Designing a minibinder against a Sphingomonas DUF6894 protein

The target is a DUF6894 domain-containing protein from Sphingomonas.

Target sequence: MPQFFFQLRTQGSAPRRDDTPREFPSLAAALAEGQGRARSLIHNHRRRAPAPLRGTLEIEDERHHPVARILLADIARQIS

Starting binder: SKYGVEIDPKKGILKAGDLTFRAVLYKDKGEITPVLSAKDKNGGYYELPYVEFSKKELKEIKELEKYGKVINVN

Computed backbone of the complex, before any changes:
């Protein structure tokens, strides 16, 4: 089963590398998981801070090459 | 395919799960920068970079650019 990594890259936060592999049967499955994670991140951020969460949730393949980006600002606009 | 994407060159789309990606061609001072982009049903925005698709997939993705909207950014 292909492995993916999820990297959160927020504006104003110290960079953190996530080396936890996630197994999904496809990029489509990883995207569905990423969509849910992005929404949870934005929802929880809005409960604790007035400014919108800015940045990306990047999905990387097994070699840490980016294969998708989820833009948090666009999702934040939708929630509000 | 390995990533579970469905590419339909005739319709100019790439499907991944419930997302439908289309090419958008940004034109700035004569330079064209293609991007595969999608909005989900709730308005979330997604980009697929070209870098890690296979040679076969990249060939098909390049065909999607023929249907891409050109957007001037200057």
């Amino acid at each position: 089963m292909p492995q993916f990594f999820f990297q959160l890259r927020t504006q104003g936060s110290a960079p953190r590398r996530d080396d936890t592999p996630r197994e999904f049967p496809s990029l489509a499955a990883a995207l569905a998981e990423g969509q849910g994670r992005a929404r949870s991140l934005i929802h929880n951020h809005r409960r604790r801070a007035p400014a919108p969460l800015r940045g990306t949730l990047e999905i990387e393949d097994e070699r840490h090459h980016p294969v998708a980006r989820i833009l948090l600002a666009d999702i934040a606009r939708q929630i509000s | 395919s390995k990533y579970g994407v469905e590419i339909d060159p005739k319709k100019g789309i790439l499907k991944a799960g419930d997302l439908t990606f289309r090419a958008v061609l940004y034109k700035d001072k004569g330079e064209i920068t293609p991007v595969l982009s999608a909005k989900d049903k709730n308005g979330g925005y997604y980009e697929l970079p070209y870098v890690e698709f296979s040679k076969k997939e990249l060939k098909e993705i390049k065909e999607l650019e023929k249907y891409g909207k050109v957007i001037n950014v200057n």

Every structure and every effect on binding described here comes from computation, not from experiment.

1. What does L19W + D40W + Y45S + L48W do to the starting binder? It gives a predicted loss. Three strand positions take on bulky tryptophans while a fourth gives up its ring. Neither design can be placed reliably on the target, so contacts cannot explain the result. The start remains the parent, the design on which the next step builds.

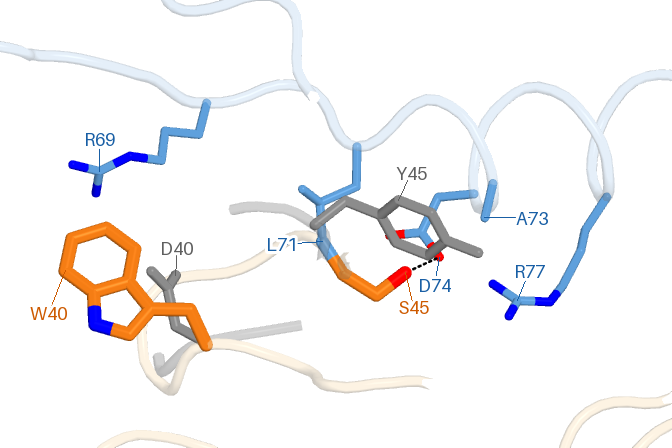
Binder changes Y45S and D40W are shown near target R69, L71 and D74, with the old binder laid onto the new pose, old side chains in gray, new ones in orange and target residues in blue. In every panel, a dashed line is a polar contact in that particular model; the text follows the consensus of the predictions, so the two can differ.

2. How does V5S + L19V + E47P + P49V fare? This step also brings a predicted loss, and the binding pose stays uncertain. Proline lacks a backbone NH and may disturb the binder's fifth strand at position 47, but its effect cannot be separated from the other three.

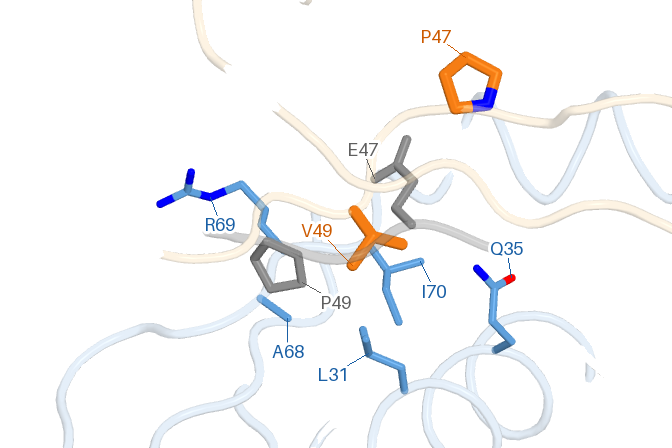
Binder changes P49V and E47P appear with target L31, Q35, A68, R69 and I70, the old binder overlaid on the new pose.

3. What follows from E47R alone? A loss is predicted, and the parent stays. The change turns a negative side chain on the fifth strand positive, but without a dependable pose for either design, no particular contact accounts for the cost.

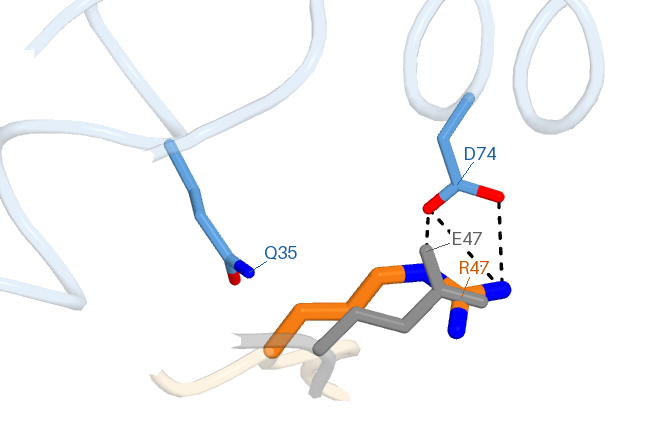
Binder change E47R is drawn with target Q35 and D74, the old binder overlaid on the new pose.

4. What happens with G44I? The predicted gain is large, and this design becomes the parent. The binder now takes a well-defined pose, with I44 on its fifth strand resting against I42 in a target helix. Isoleucine offers a hydrophobic surface that glycine lacks and also favors strand geometry, so it may both supply a contact and steady the strand.

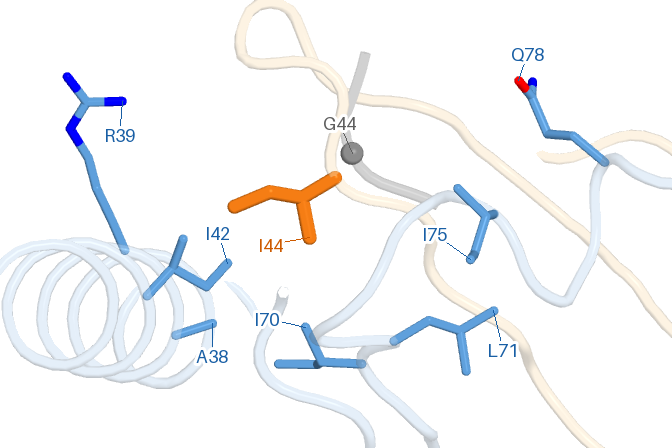
Binder change G44I is shown among target A38, R39, I42, I70, L71 and I75.

5. How does Y3L + G4D + G17F + V35W compare with this parent? It suffers a large predicted loss and no longer has a reliable pose. In the parent, binder Y3 lies against target L27 and shares a backbone hydrogen bond with it, while the other three positions only graze the target. Losing the ring, replacing flexible loop glycines or crowding a strand with tryptophan could each contribute.

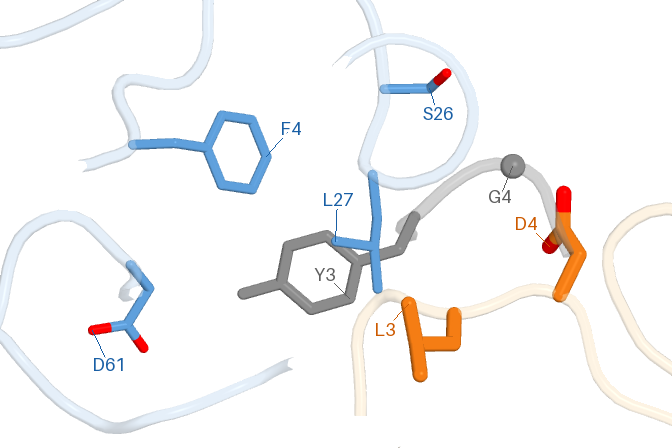
Binder changes Y3L and G4D appear beside target F4, S26, L27 and D61.

6. What is the effect of Y45T? Predicted binding is about level, so the parent stays. Both residues touch target L71 and form a backbone hydrogen bond with it, which suggests that the ring is dispensable. Packing against target D74 gives way to a hydrogen bond involving the backbone. The pose also shifts, adding contacts such as binder D40 with target Q35 and parting binder Y26 from target R77.

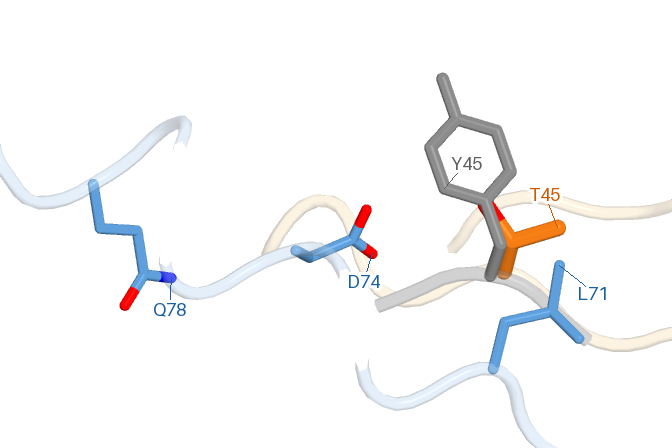
Binder change Y45T is shown with target L71, D74 and Q78.

7. Where does L19S + V35W + V51L + N72T lead? It leads to a large predicted loss and an uncertain pose. Of the four original binder residues, only L19 makes a substantial contact, against target L31. A small polar serine probably replaces it poorly, although V35W, also present in step 5, is another suspect.

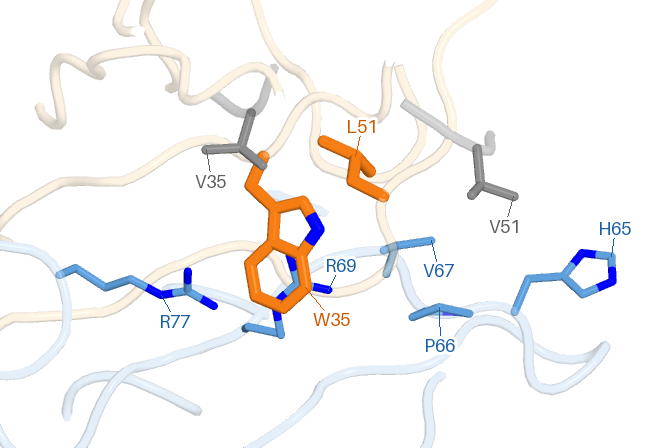
Binder changes V35W and V51L are drawn with target H65, P66, V67 and R69, the variant laid onto the parent's pose.

8. What comes of G4L + D18L + L19N + P49R? Again the predicted loss is large, with no settled pose. In the parent, binder L19 meets target L31, and binder P49 sits in a loop against target P66 and V67. Both nonpolar contacts receive polar or charged replacements, a plausible mismatch, though no single change can be blamed.

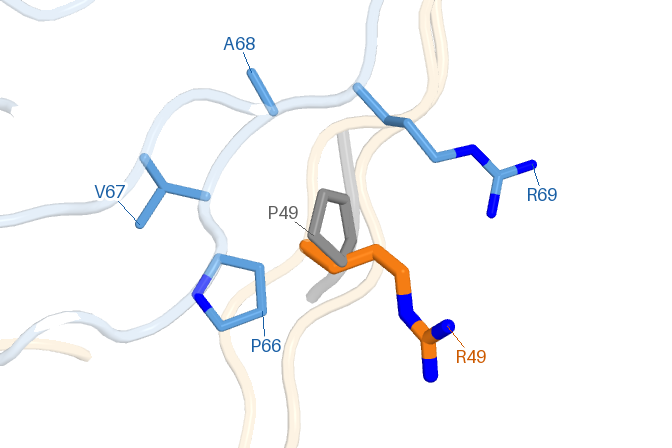
Binder change P49R appears beside target P66, V67, A68 and R69.

9. What does L19K do by itself? This one change produces a large predicted loss. Leucine on the binder's third strand contacts target L31, whereas the lysine variant cannot be placed reliably. A charge seems poorly tolerated beside this hydrophobic part of the helix, in keeping with the losses in steps that put serine or asparagine here.

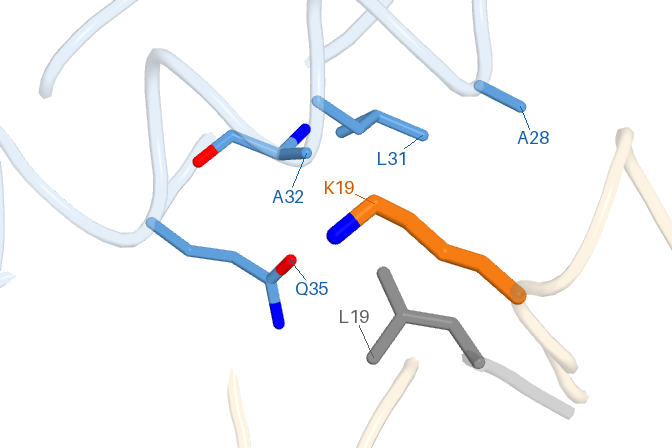
Binder change L19K is shown with target A28, L31, A32 and Q35, the variant laid onto the parent's pose.

10. How does the binder respond to F21L? A large loss is predicted, and the pose becomes uncertain. Binder F21, also on the third strand, only brushes target L31, so direct contact explains little. Its ring may instead support the binder's own packing behind the interface.

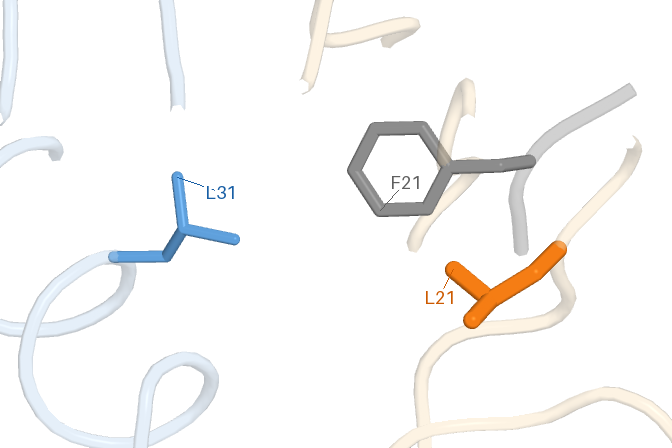
Binder change F21L is drawn with target L31.

11. What does A16V + Y45T + V51E + E52A bring? It brings a predicted gain, and all four changes pass into the new parent. On the binder's second strand, V16 presses against target L27 and A28, where alanine made only glancing contact with the helix. Binder A52 keeps a loop contact with target V67, giving up those with target H65 but removing a negative charge near target D61. Binder T45 keeps the backbone bond to target L71, and position 51 still just skims target P66. Closer packing and less repulsion are likely contributors, though neither is tested alone.

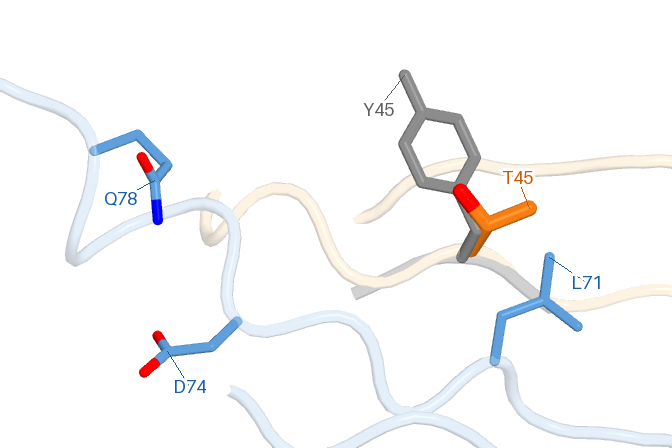
Binder change Y45T appears with target L71, D74 and Q78.

12. How does D40N compare? The prediction hardly moves, and the parent is kept. Aspartate and asparagine on the binder's fourth strand both form a hydrogen bond to target Q35, so this contact appears not to need a negative charge.

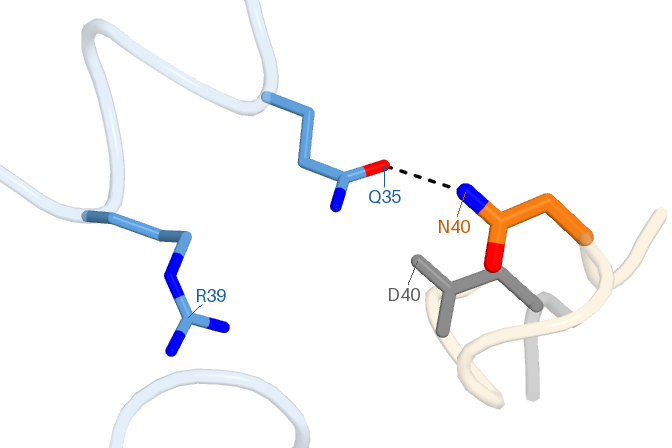
Binder change D40N is shown near target Q35 and R39.

13. What results from F21W? The result is a predicted loss. Binder W21 reaches target L31, where F21 has no lasting contact in this parent, but binder E47 stops packing against target R69. Since both a smaller and a larger side chain do worse, phenylalanine seems to fit a space with little tolerance.

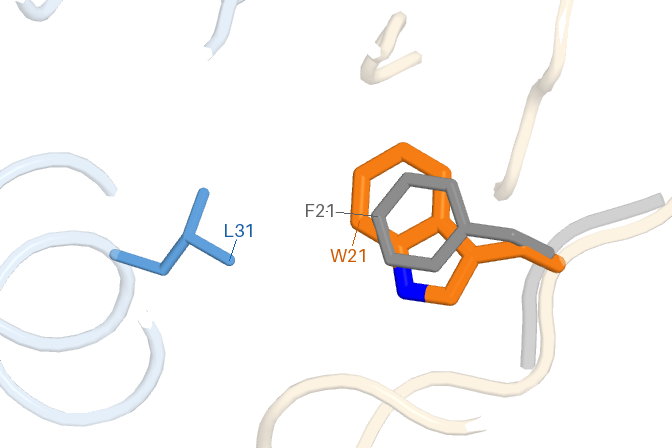
Binder change F21W appears beside target L31.

14. What happens with N42E? Predicted binding is essentially unchanged, so the change is not carried forward. Binder N42 has no stable partner in the parent, while E42 lies along target R39 and forms a salt bridge with it, as binder D40 now does too. The cost of taking these charges out of water may offset their attraction.

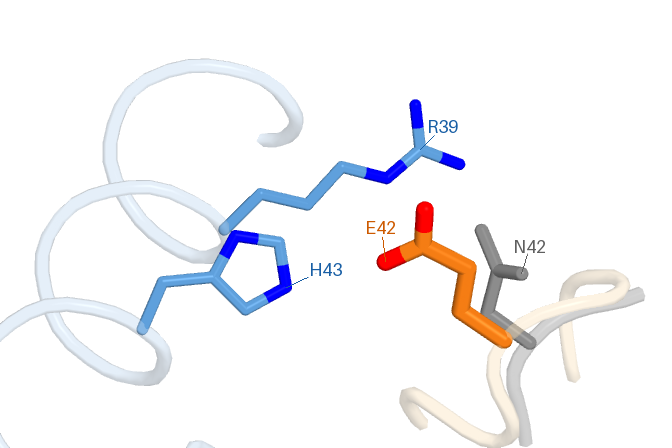
Binder change N42E is drawn with target R39 and H43.

15. How does Y3W + Y46R + L48M + A52L fare? It gives a large predicted loss. On the binder's fifth strand, R46 keeps tyrosine's hydrogen bond to target Q35 and contact with L31 but loses target I70, and M48 makes only light contacts where leucine sat against target A68. Binder W3 and L52 retain the earlier partners. A charge between target L31 and I70 is a plausible cause, but this step does not isolate it.

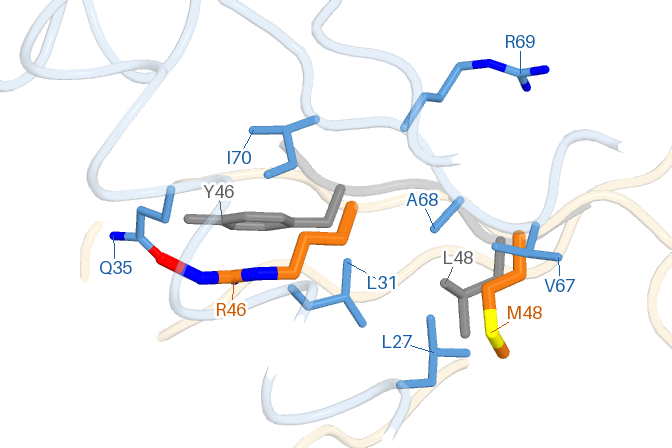
Binder changes Y46R and L48M are shown among target L27, L31, Q35, V67, A68 and I70.

16. What is the effect of Y46L alone? A gain is predicted, and this variant becomes the parent. Binder L46 gives up tyrosine's hydrogen bond to target Q35 and nestles against target L31, Q35 and I70. Nearby, binder N42 picks up contact with target R39, and binder I44 with target R39 and I42. A compact hydrophobic side chain may let this stretch sit closer to the helix, outweighing the lost bond.

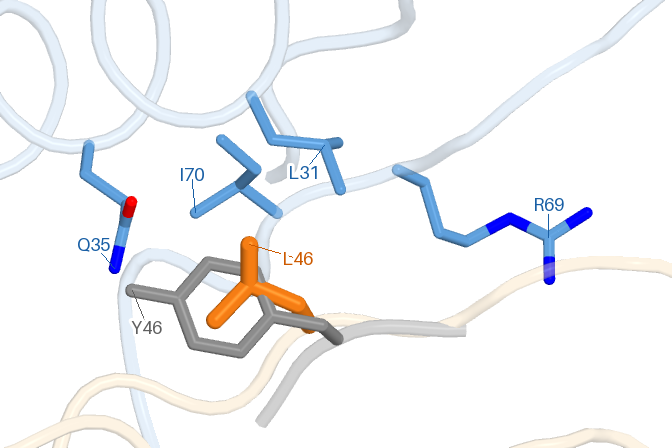
Binder change Y46L appears with target L31, Q35, R69 and I70.

17. What does E47Y do? It causes a predicted loss. Tyrosine preserves the backbone hydrogen bond to target R69 and the contact with target L71, but loses glutamate's salt bridge and packing with R69. That charge pair probably matters, which would also fit the loss with arginine in step 3.

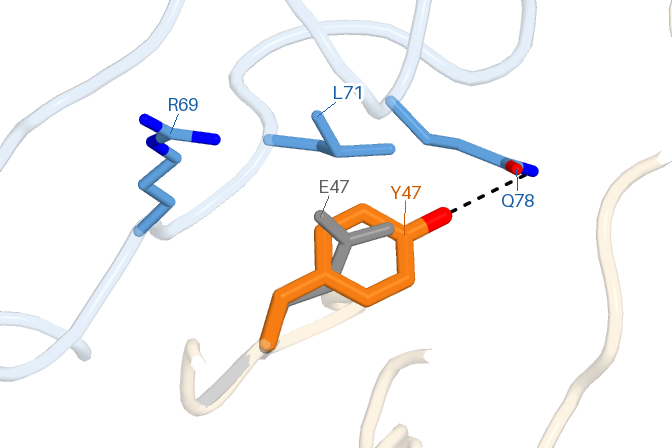
Binder change E47Y is shown beside target R69, L71 and Q78.

18. Where does A52I lead? It leads to neither a clear predicted gain nor a loss, and alanine stays. Either loop residue touches target V67, so the extra bulk finds no new partner. Some contacts elsewhere disappear, including the salt bridge from binder K39 to target D74, while binder L19 reaches target Q35.

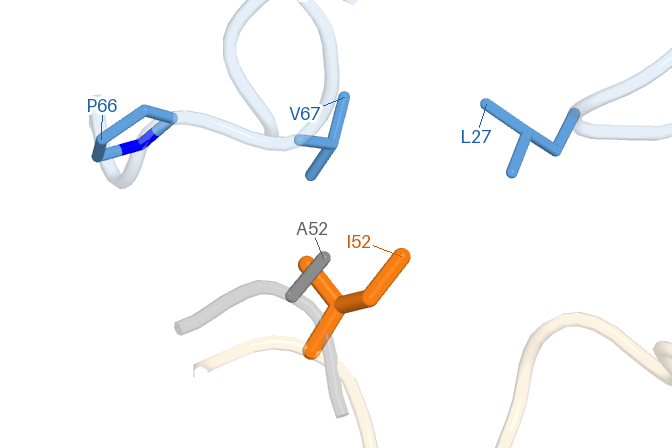
Binder change A52I is drawn with target L27, P66 and V67.

19. What follows from T33I? Predicted binding holds about steady, and the parent is retained. Neither side chain at this position on the binder's fourth strand makes a persistent target contact, which probably explains the indifference.

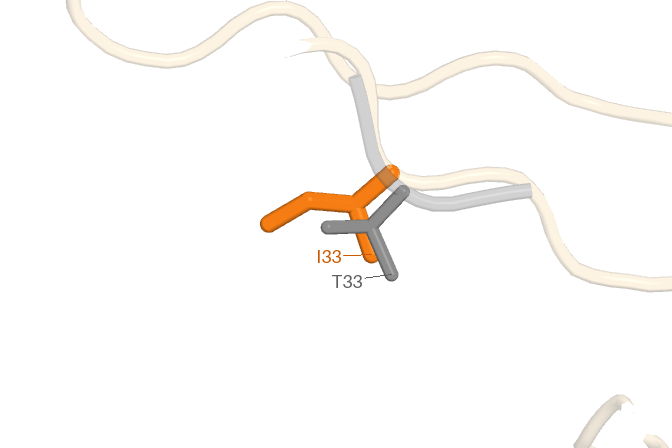
Binder change T33I is shown with no target residue close enough to be drawn.

The best design overall comes from step 16. It carries A16V + G44I + Y45T + Y46L + V51E + E52A and shows a large predicted gain over the start, with a confidently modelled interface.

Final binder: SKYGVEIDPKKGILKVGDLTFRAVLYKDKGEITPVLSAKDKNGITLELPYEAFSKKELKEIKELEKYGKVINVN

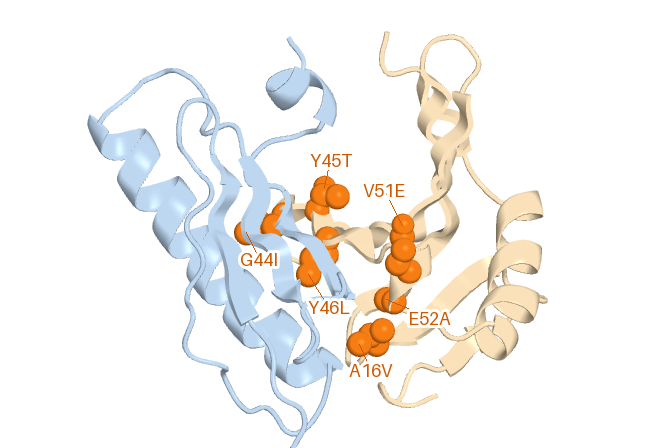
The whole final complex is shown with the target in pale blue, the binder in pale orange and the side chains that differ from the start as orange spheres.

The predictions favor a binder whose fifth strand pairs with the target's strand, through backbone hydrogen bonds from binder 45 to target L71 and from binder 47 to target R69. Position 45 accepts threonine or tyrosine, while 47 does best with glutamate, which complements R69. The same strand should present hydrophobic side chains to the target helix: isoleucine at 44 for target R39 and I42, and leucine at 46 for target L31, Q35 and the neighboring strand's I70.

Around that center, the favored contacts are mostly nonpolar. Binder Y3, V16 and L19 cover the target patch around L27 and L31, and binder L48, P49 and A52 meet target P66 to A68. Binder 40 can reach target Q35 with either aspartate or asparagine, and binder 21 is best left as phenylalanine despite its scant contact.

The predictions argue against glycine at binder 44, lysine at 19, resizing the side chain at 21 and giving up the acid at 47. Less directly, they disfavor arginine at 46 and an acid at 52 near target D61. Extra bulk at binder 52 or an added salt bridge from 42 brings no clear predicted benefit.